Designing a minibinder against a DUF4189 domain-containing protein

The target is a DUF4189 domain-containing protein from Hyphomicrobiales.

Target sequence: MGKLGIEANPNGTHIGRSMGLALATLLALATPAAARTMTSDDALDALPDPEGYQLVISNDGLQPDAVQNLSAMLVDTIGEDHFFGAIYAFLPENSQQLSIHLRTGLHTLDAAERSALSDCEAERSPEDSECRLLGQVLPDEDIEGAPELSHEAMYAFVQSAPQMDGPIVVARSQNTTAWSMWSGEDTRQSALDECNEAVEAGGFEPDCDIIIDDAP

Starting binder: MEVEIHRFDRLGRRFLIYPLNDLKNEDLEIEMLEFVFPRDISDEKFKEYVKEIRKLVKEFRKKVKEKLKK

The two are predicted to dock like this:
Amino acid sequence: MGKLGIEANPNGTHIGRSMGLALATLLALATPAAARTMTSDDALDALPDPEGYQLVISNDGLQPDAVQNLSAMLVDTIGEDHFFGAIYAFLPENSQQLSIHLRTGLHTLDAAERSALSDCEAERSPEDSECRLLGQVLPDEDIEGAPELSHEAMYAFVQSAPQMDGPIVVARSQNTTAWSMWSGEDTRQSALDECNEAVEAGGFEPDCDIIIDDAP
Amino acid sequence: MEVEIHRFDRLGRRFLIYPLNDLKNEDLEIEMLEFVFPRDISDEKFKEYVKEIRKLVKEFRKKVKEKLKK
């Protein structure tokens, strides 16, 4: 029996996983491109070094010094658990204190945006301002053509995949930060089960799919 | 500008009040308050704690400002 967080099959290597919590507000992100998997070798070739992130602020109507202060505050708050993230905010009626709702560590920008918006709307009253996108937390480098994964999952894959034996499978949650990585023959179901177990442990409906697959 | 930040990440759920620039003098500076909750806290319990924290922070600011007045 393995421990939560590190699970390996007898013939494979399980490296890294992270659990996260996100609202299971399920708008299907069914794009034809998102349904396509790729091999671990192709994924490694497409992924840059995933060390950094960038914070993109939507600053319509904000003064430059307000943007600078807000950016510094958000960077301090974001820390090491960063892309993909999104930030929504509203101004409560009769208040000068912005209510900011930040989600980080999701596997796609769209998931981060849906989650942060859902959090923002859940806090807002009808009398308050509308929730507005304040910012996005994105990879520092262009990852076009690469599998969409959170920083933690992407970093773990890049660091571990070259040292793993046998075919590699990576599963990730569509709406949470959960993911899993397995190696060895016939590990697809193990990857899905571990990923979905983490999703369910957080109180959400299973929604993991396979994004990296060295088909046997 | 003063903000509340509701953060949810893989490490947990957090509620922050930042910055608290009015709580300082030559001896003391309180820049922010951060409250950290377990990953598995329900939305309902989180909202309940945030409501109580807002009340406590309001009272805390009032008491600290009185003390710093001297």

Every structure and binding outcome here is a computational prediction, and none comes from an assay.

Step 1. When you put Asn25Gly into the binder, predicted affinity for the target holds. Neither side chain at this loop position makes steady contact with the target, and we keep the starting design as the baseline.

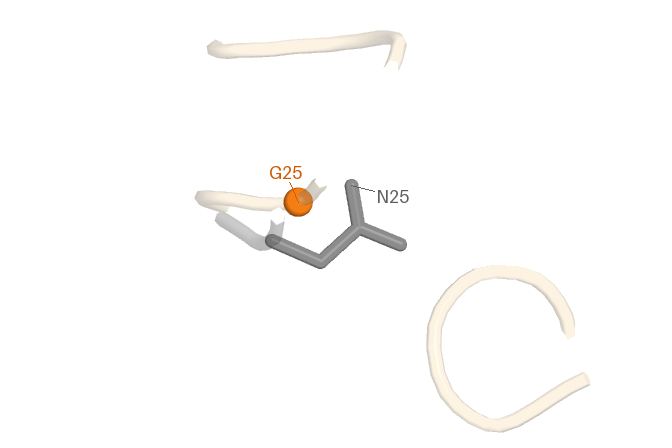
Asn25Gly, with no target residue near enough to draw; close-ups show the old side chain in gray, the new in orange and target residues in blue. These views use one predicted model apiece and draw its polar contacts as dashes; only those that persist from model to model count as bonds in the text.

Step 2. The model suggests that Glu4Lys leaves affinity lower than before. Glu4, in the binder's first strand, rests against target Gln97 and makes backbone hydrogen bonds with target Leu98 and Ile100. The lysine variant cannot be placed reliably, so we cannot tell which contacts suffer. Glu4 stays.

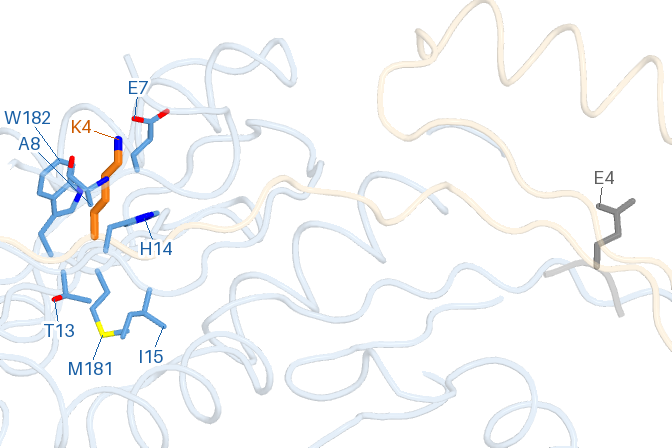
Glu4Lys laid onto the earlier design's pose, with target residues including Thr13, His14 and Trp182.

Step 3. For His6Ala, the prediction is binding far weaker than the baseline's. His6 continues the strand pairing, backbone to backbone, with target Ile100 and Leu102, and lies against target His101 and Glu123. Alanine gives no dependable pose. Losing the ring probably removes support from the paired strands, and we keep histidine.

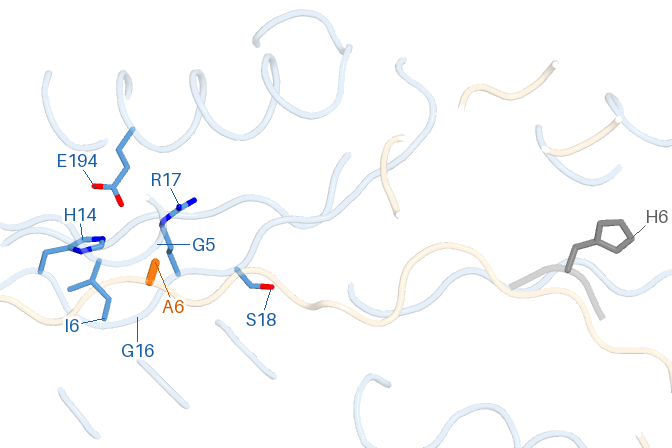
His6Ala laid onto the earlier design's pose, with target residues including His14, Arg17 and Glu194.

Step 4. Now, when it comes to Arg54Ile, modelled binding gets worse. Arg54 reaches from the binder's helix to form a salt bridge with target Glu123. Isoleucine has neither the charge nor the reach for that, which may explain the loss, though the variant's placement is uncertain. Arginine stays.

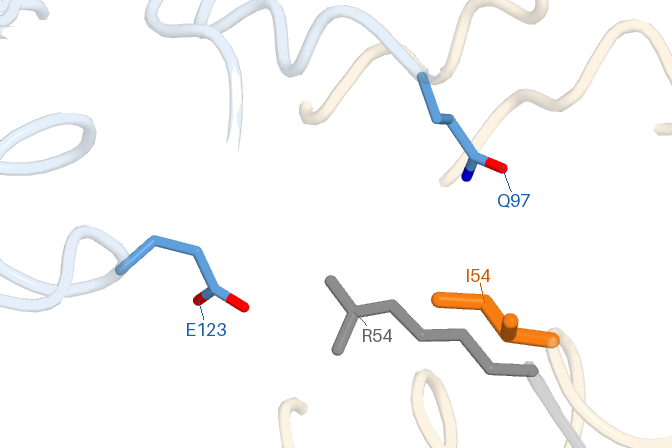
Arg54Ile with target Gln97 and Glu123.

Step 5. Introduce Phe8Tyr and what you get is no real shift in predicted binding. Both rings sit against target Arg103, and the binder's strand keeps its backbone hydrogen bond with target Leu102. The extra hydroxyl seems to add nothing, so the baseline stands.

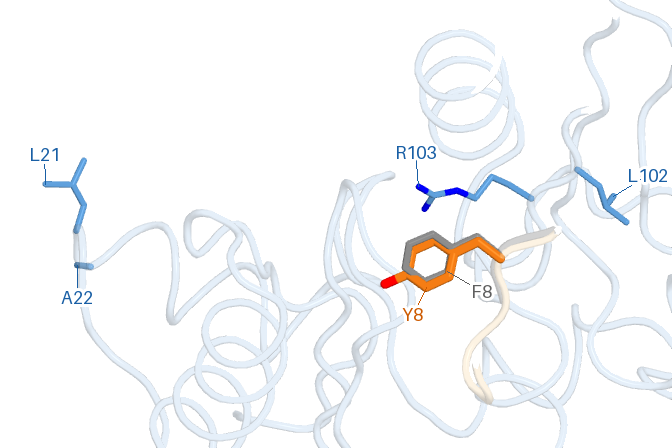
Phe8Tyr with target Leu21, Ala22, Leu102 and Arg103.

Step 6. When you put Glu4Asp into the binder, predicted affinity falls, and no trustworthy pose emerges. Aspartate keeps the charge but is a carbon shorter and less comfortable in a strand. Negative charge alone is apparently not enough beside target Gln97, and we keep glutamate.

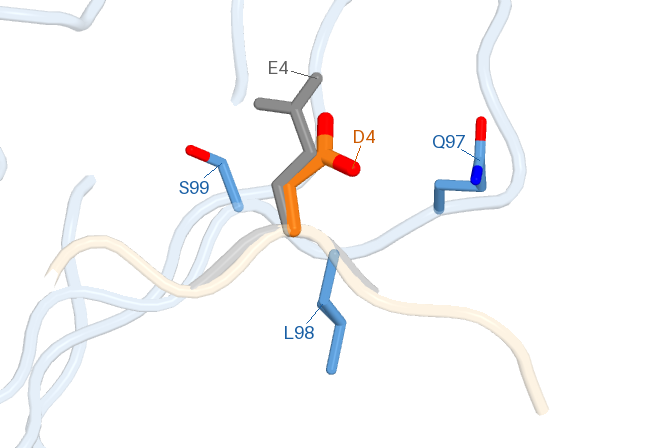
Glu4Asp with target Gln97, Leu98 and Ser99.

Step 7. The model suggests that Lys47Pro leaves affinity about where it was. This helix position gives up its hydrogen bond to the backbone of target Ala122, and binder Ile5 loses touch with target Thr77. Neither contact looks essential here, but with nothing gained the change is dropped.

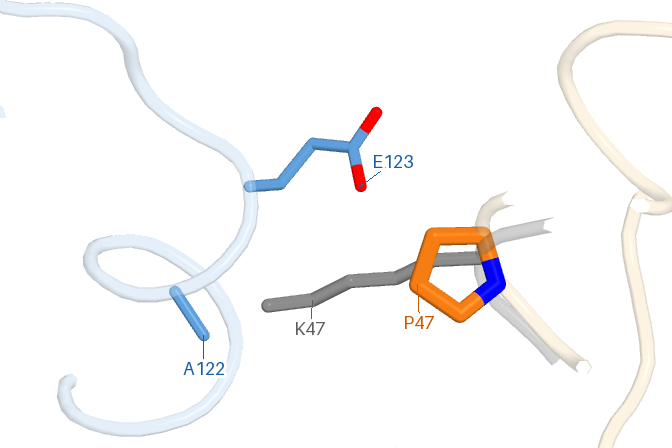
Lys47Pro with target Ala122 and Glu123.

Step 8. For Tyr18Ile, the predicted binding is stronger than the baseline's. Tyr18, in the second strand, leans on target Met73, whereas isoleucine only grazes target Gln97. The binder shifts, bringing its Ile17 against target Thr77. Binder His6 leaves target Glu123, and binder Arg7 loses its packing on target Thr77 and its hydrogen bond to the backbone of target Ile78. Perhaps the smaller side chain lets the binder seat better. This becomes the baseline.

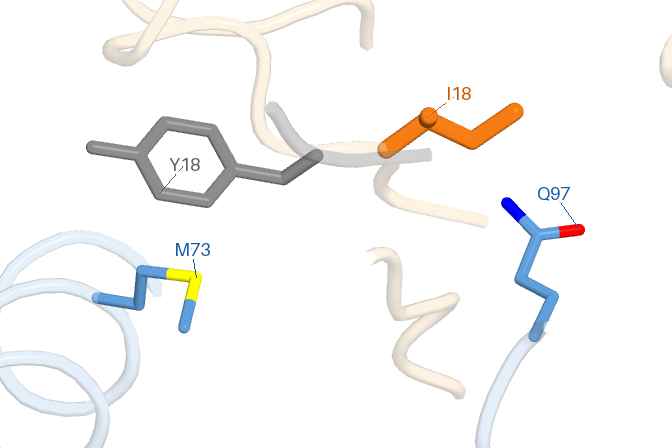
Tyr18Ile with target Met73 and Gln97.

Step 9. Now, when it comes to Asn25Gly on this baseline, computed binding stays about where it was. The loop position still has no lasting contact with the target, and asparagine remains.

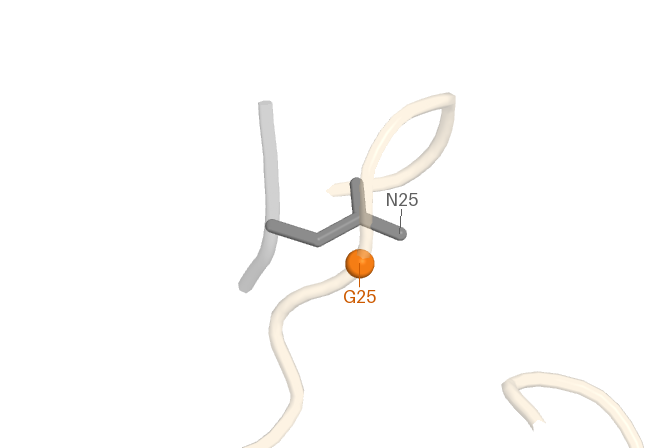
Asn25Gly, with no target residue close enough to draw.

Step 10. Introduce Glu4Leu and what you get is a steep decline in predicted binding. The backbone bonds to target Leu98 and Ile100 survive, but the side chain no longer rests on target Gln97, and binder Met1 leaves target Leu98. New hydrogen bonds from binder His6, Lys47 and Arg54 do not compensate. Taken with the lysine and aspartate results, this suggests the site wants glutamate's combination of length and acidic tip. We keep it.

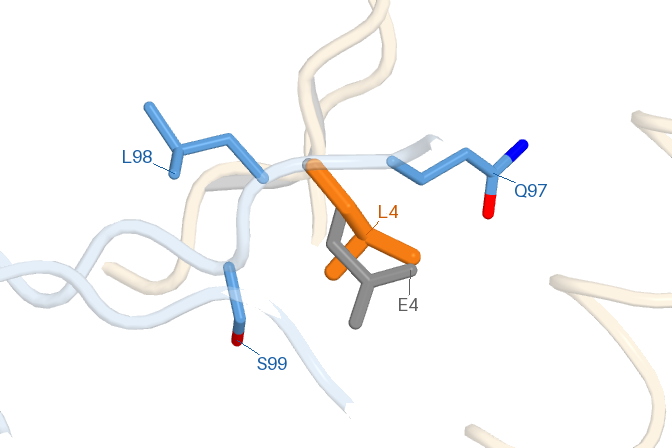
Glu4Leu with target Gln97, Leu98 and Ser99.

Step 11. When you put Pro19Glu into the binder, predicted affinity falls sharply. Both loop residues touch target Met73. Binder Ile5 moves from target Thr77 to Met73, while binder Arg7 and Lys47 regain contacts with target Thr77 and Ala122, respectively. These exchanges do not explain so large a loss. A charge may suit the hydrophobic methionine poorly, or the loop may need proline's rigidity. Pro19 stays.

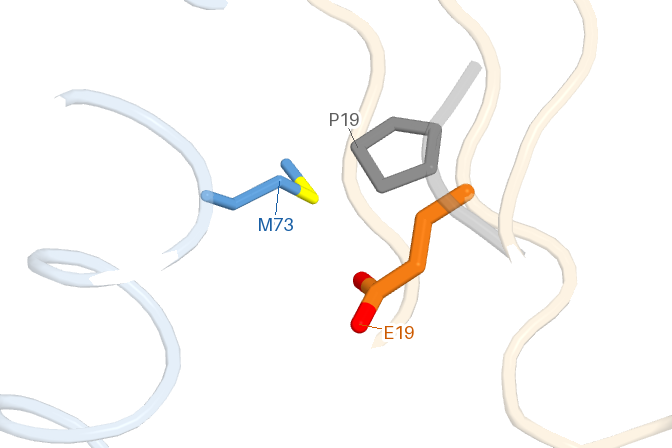
Pro19Glu with target Met73.

Step 12. The model suggests that Leu11Val leaves affinity roughly where it was. Leucine, in a binder loop, only brushes target Met1 and Gly2, and valine makes no steady contact. The pose moves without apparent benefit, so the baseline stands.

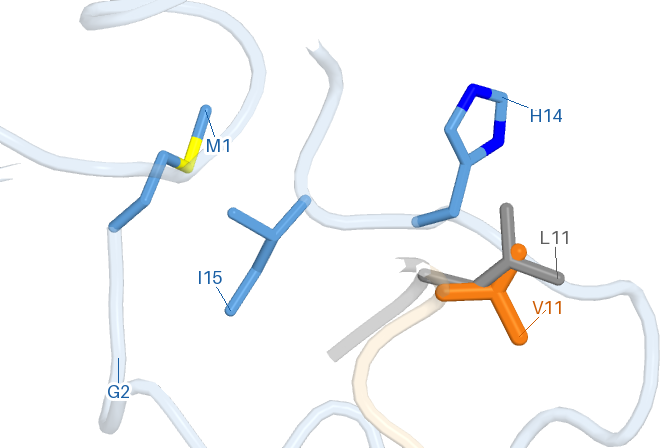
Leu11Val with target Met1, Gly2, His14 and Ile15.

Step 13. For Arg10Glu + Phe15Tyr + Leu28Ile, the prediction is improved binding. The loop residue Arg10 touches target Met1 and forms salt bridges with target Asp81 and Glu152, all of which glutamate gives up. Binder positions 15, in the second strand, and 28, in a loop, make no steady target contact before or after. In the shifted pose, binder Glu4 gains hydrogen bonds to target Gln97 and Ser99, and binder Lys47 bonds to the backbone of target Ala122. Binder Met1 and Ile17 leave target Leu98 and Thr77, respectively. The new bonds may outweigh the losses, but no single change can take the credit. All three enter the baseline.

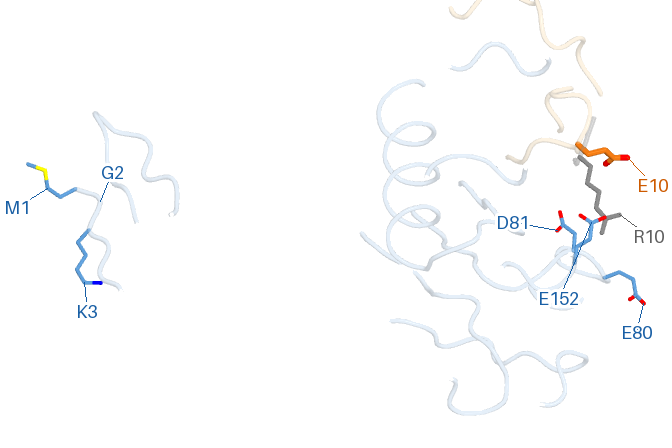
Arg10Glu with target residues including Lys3, Asp81 and Glu152.

Step 14. Now, when it comes to Glu2Gln + Val3Thr + Arg39Asp, modelled binding gets much worse. In the first strand, Gln2 keeps glutamate's contacts with target Gln97 and Leu98, while Thr3 holds target Ile100 but loses valine's contact with target Met73. Asp39, in a loop, loses arginine's faint touch on target Ala201 and Gly202. The pose shifts, costing binder Glu4 its hydrogen bond to target Gln97 and binder Arg54 its contact with target Pro92. A hydroxyl in a hydrophobic patch is one suspect, but the effects cannot be separated. None is kept.

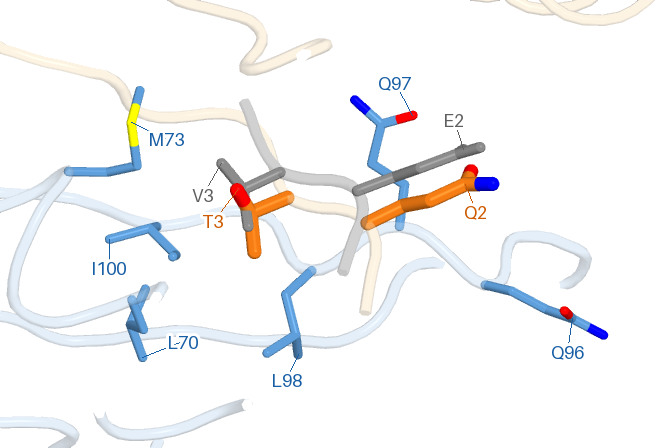
Glu2Gln + Val3Thr with target residues including Met73, Gln97, Leu98 and Ile100.

Step 15. Introduce Met32Pro and what you get is an improvement in predicted binding. Neither residue makes steady contact with the target, so the contacts offer no explanation. Proline may stiffen this binder loop in a useful shape. We carry it into the baseline.

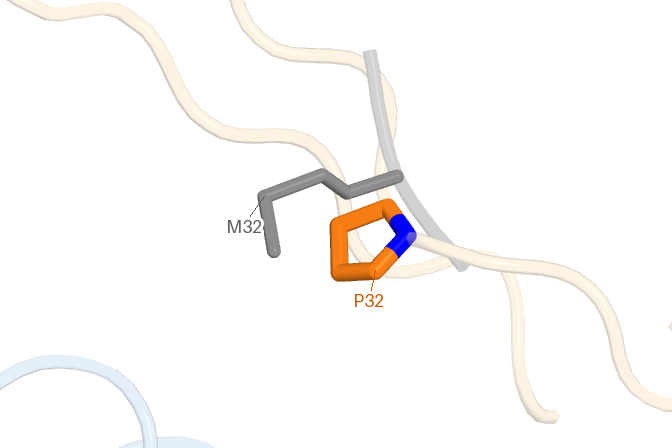
Met32Pro, with no target residue close enough to draw.

Step 16. When you put His6Asn + Arg39His + Arg61Phe into the binder, predicted affinity drops a long way, and the pose becomes unreliable. In the baseline, His6 hydrogen-bonds to target Ser99 and lies against target His101. Arg39 only skims target Ala201 and Gly202, as the helix residue Arg61 does target Gln97. Given the alanine result, losing histidine is the likeliest cause, though it is not isolated here. The baseline stands.

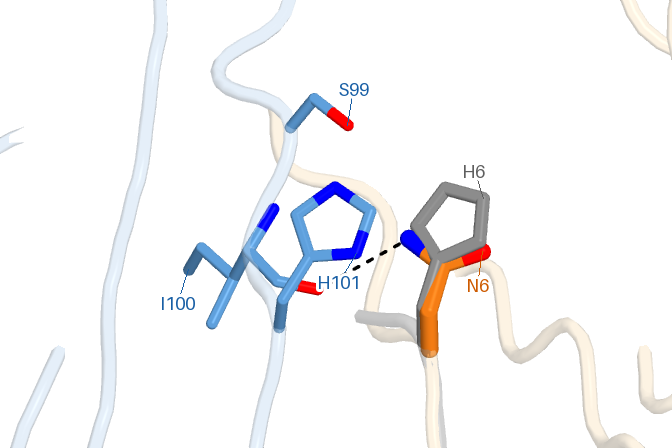
His6Asn with target Ser99, Ile100 and His101.

Step 17. The model suggests that Glu4Lys + Arg7Ile + Ile18Glu leaves affinity far lower than before, with no credible placement. The changes replace the glutamate bonded to target Gln97 and Ser99, the first-strand arginine resting on target Leu102, and the isoleucine grazing target Gln97. Lys4 is unfavorable by itself in step 2, but the other two may add to the loss. All are dropped.

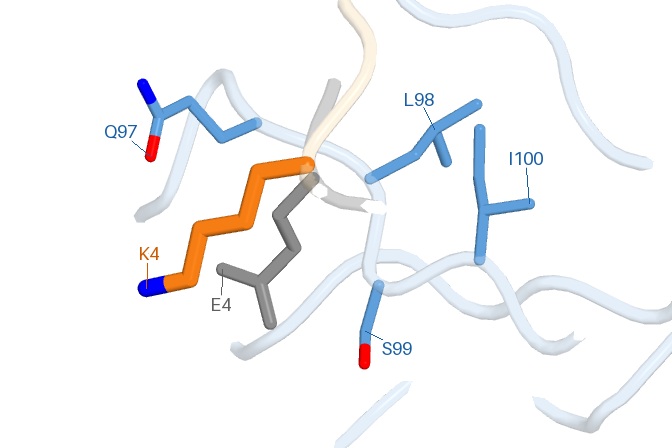
Glu4Lys with target Gln97, Leu98, Ser99 and Ile100.

Step 18. For Asn25Gly, predicted binding is essentially unchanged from the baseline. The position remains out of steady contact. Binder Asp43 comes near the like-charged target Glu123 at no evident cost, and we keep asparagine.

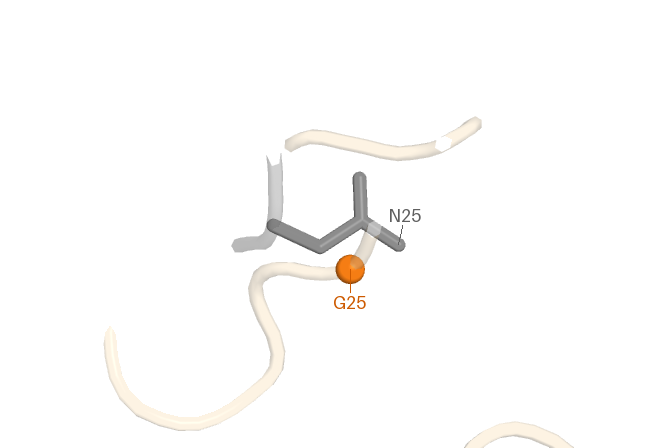
Asn25Gly, with no target residue within drawing range.

The best design is the baseline from step 15, carrying Arg10Glu + Phe15Tyr + Tyr18Ile + Leu28Ile + Met32Pro. It is predicted to bind far better than the starting design, with a confidently modelled interface.

Final binder: MEVEIHRFDELGRRYLIIPLNDLKNEDIEIEPLEFVFPRDISDEKFKEYVKEIRKLVKEFRKKVKEKLKK

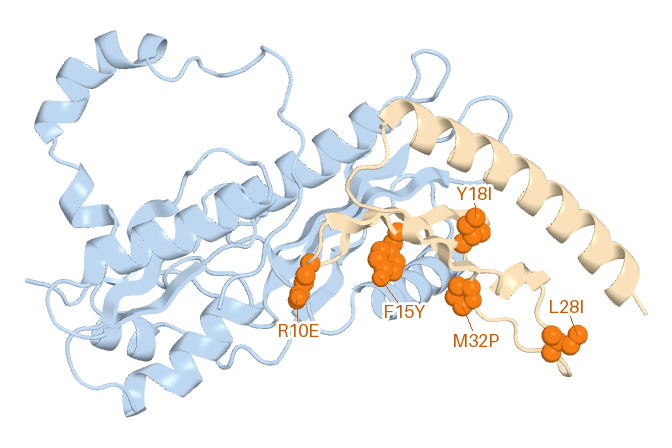
The final complex, with the target in pale blue, the binder in pale orange and side chains that differ from the start as orange spheres.

The predictions favor a binder whose first strand pairs with target Leu98, Ile100 and Leu102, through the backbone of binder positions 2, 4 and 6. Along that strand they favor Glu4, bonding to target Gln97 and Ser99, and His6, bonding to target Ser99 and lying against His101. At binder position 8, either phenylalanine or tyrosine serves against target Arg103.

Alongside the paired strands, nonpolar binder Val3, Ile5 and Pro19 cover target Met73, Thr77 and Ile100. Target Glu123 is met by basic binder residues, with Arg14 supplying the final salt bridge. Binder Arg54, which ends up against target Pro92, is favored over isoleucine. At the margins, the predictions prefer isoleucine to tyrosine at binder position 18 and proline to methionine at 32, and the salt bridges to target Asp81 and Glu152 appear dispensable.

They argue against shortening binder Glu4, reversing its charge or making it hydrophobic, against stripping the ring from binder position 6, and against putting glutamate at position 19, next to target Met73.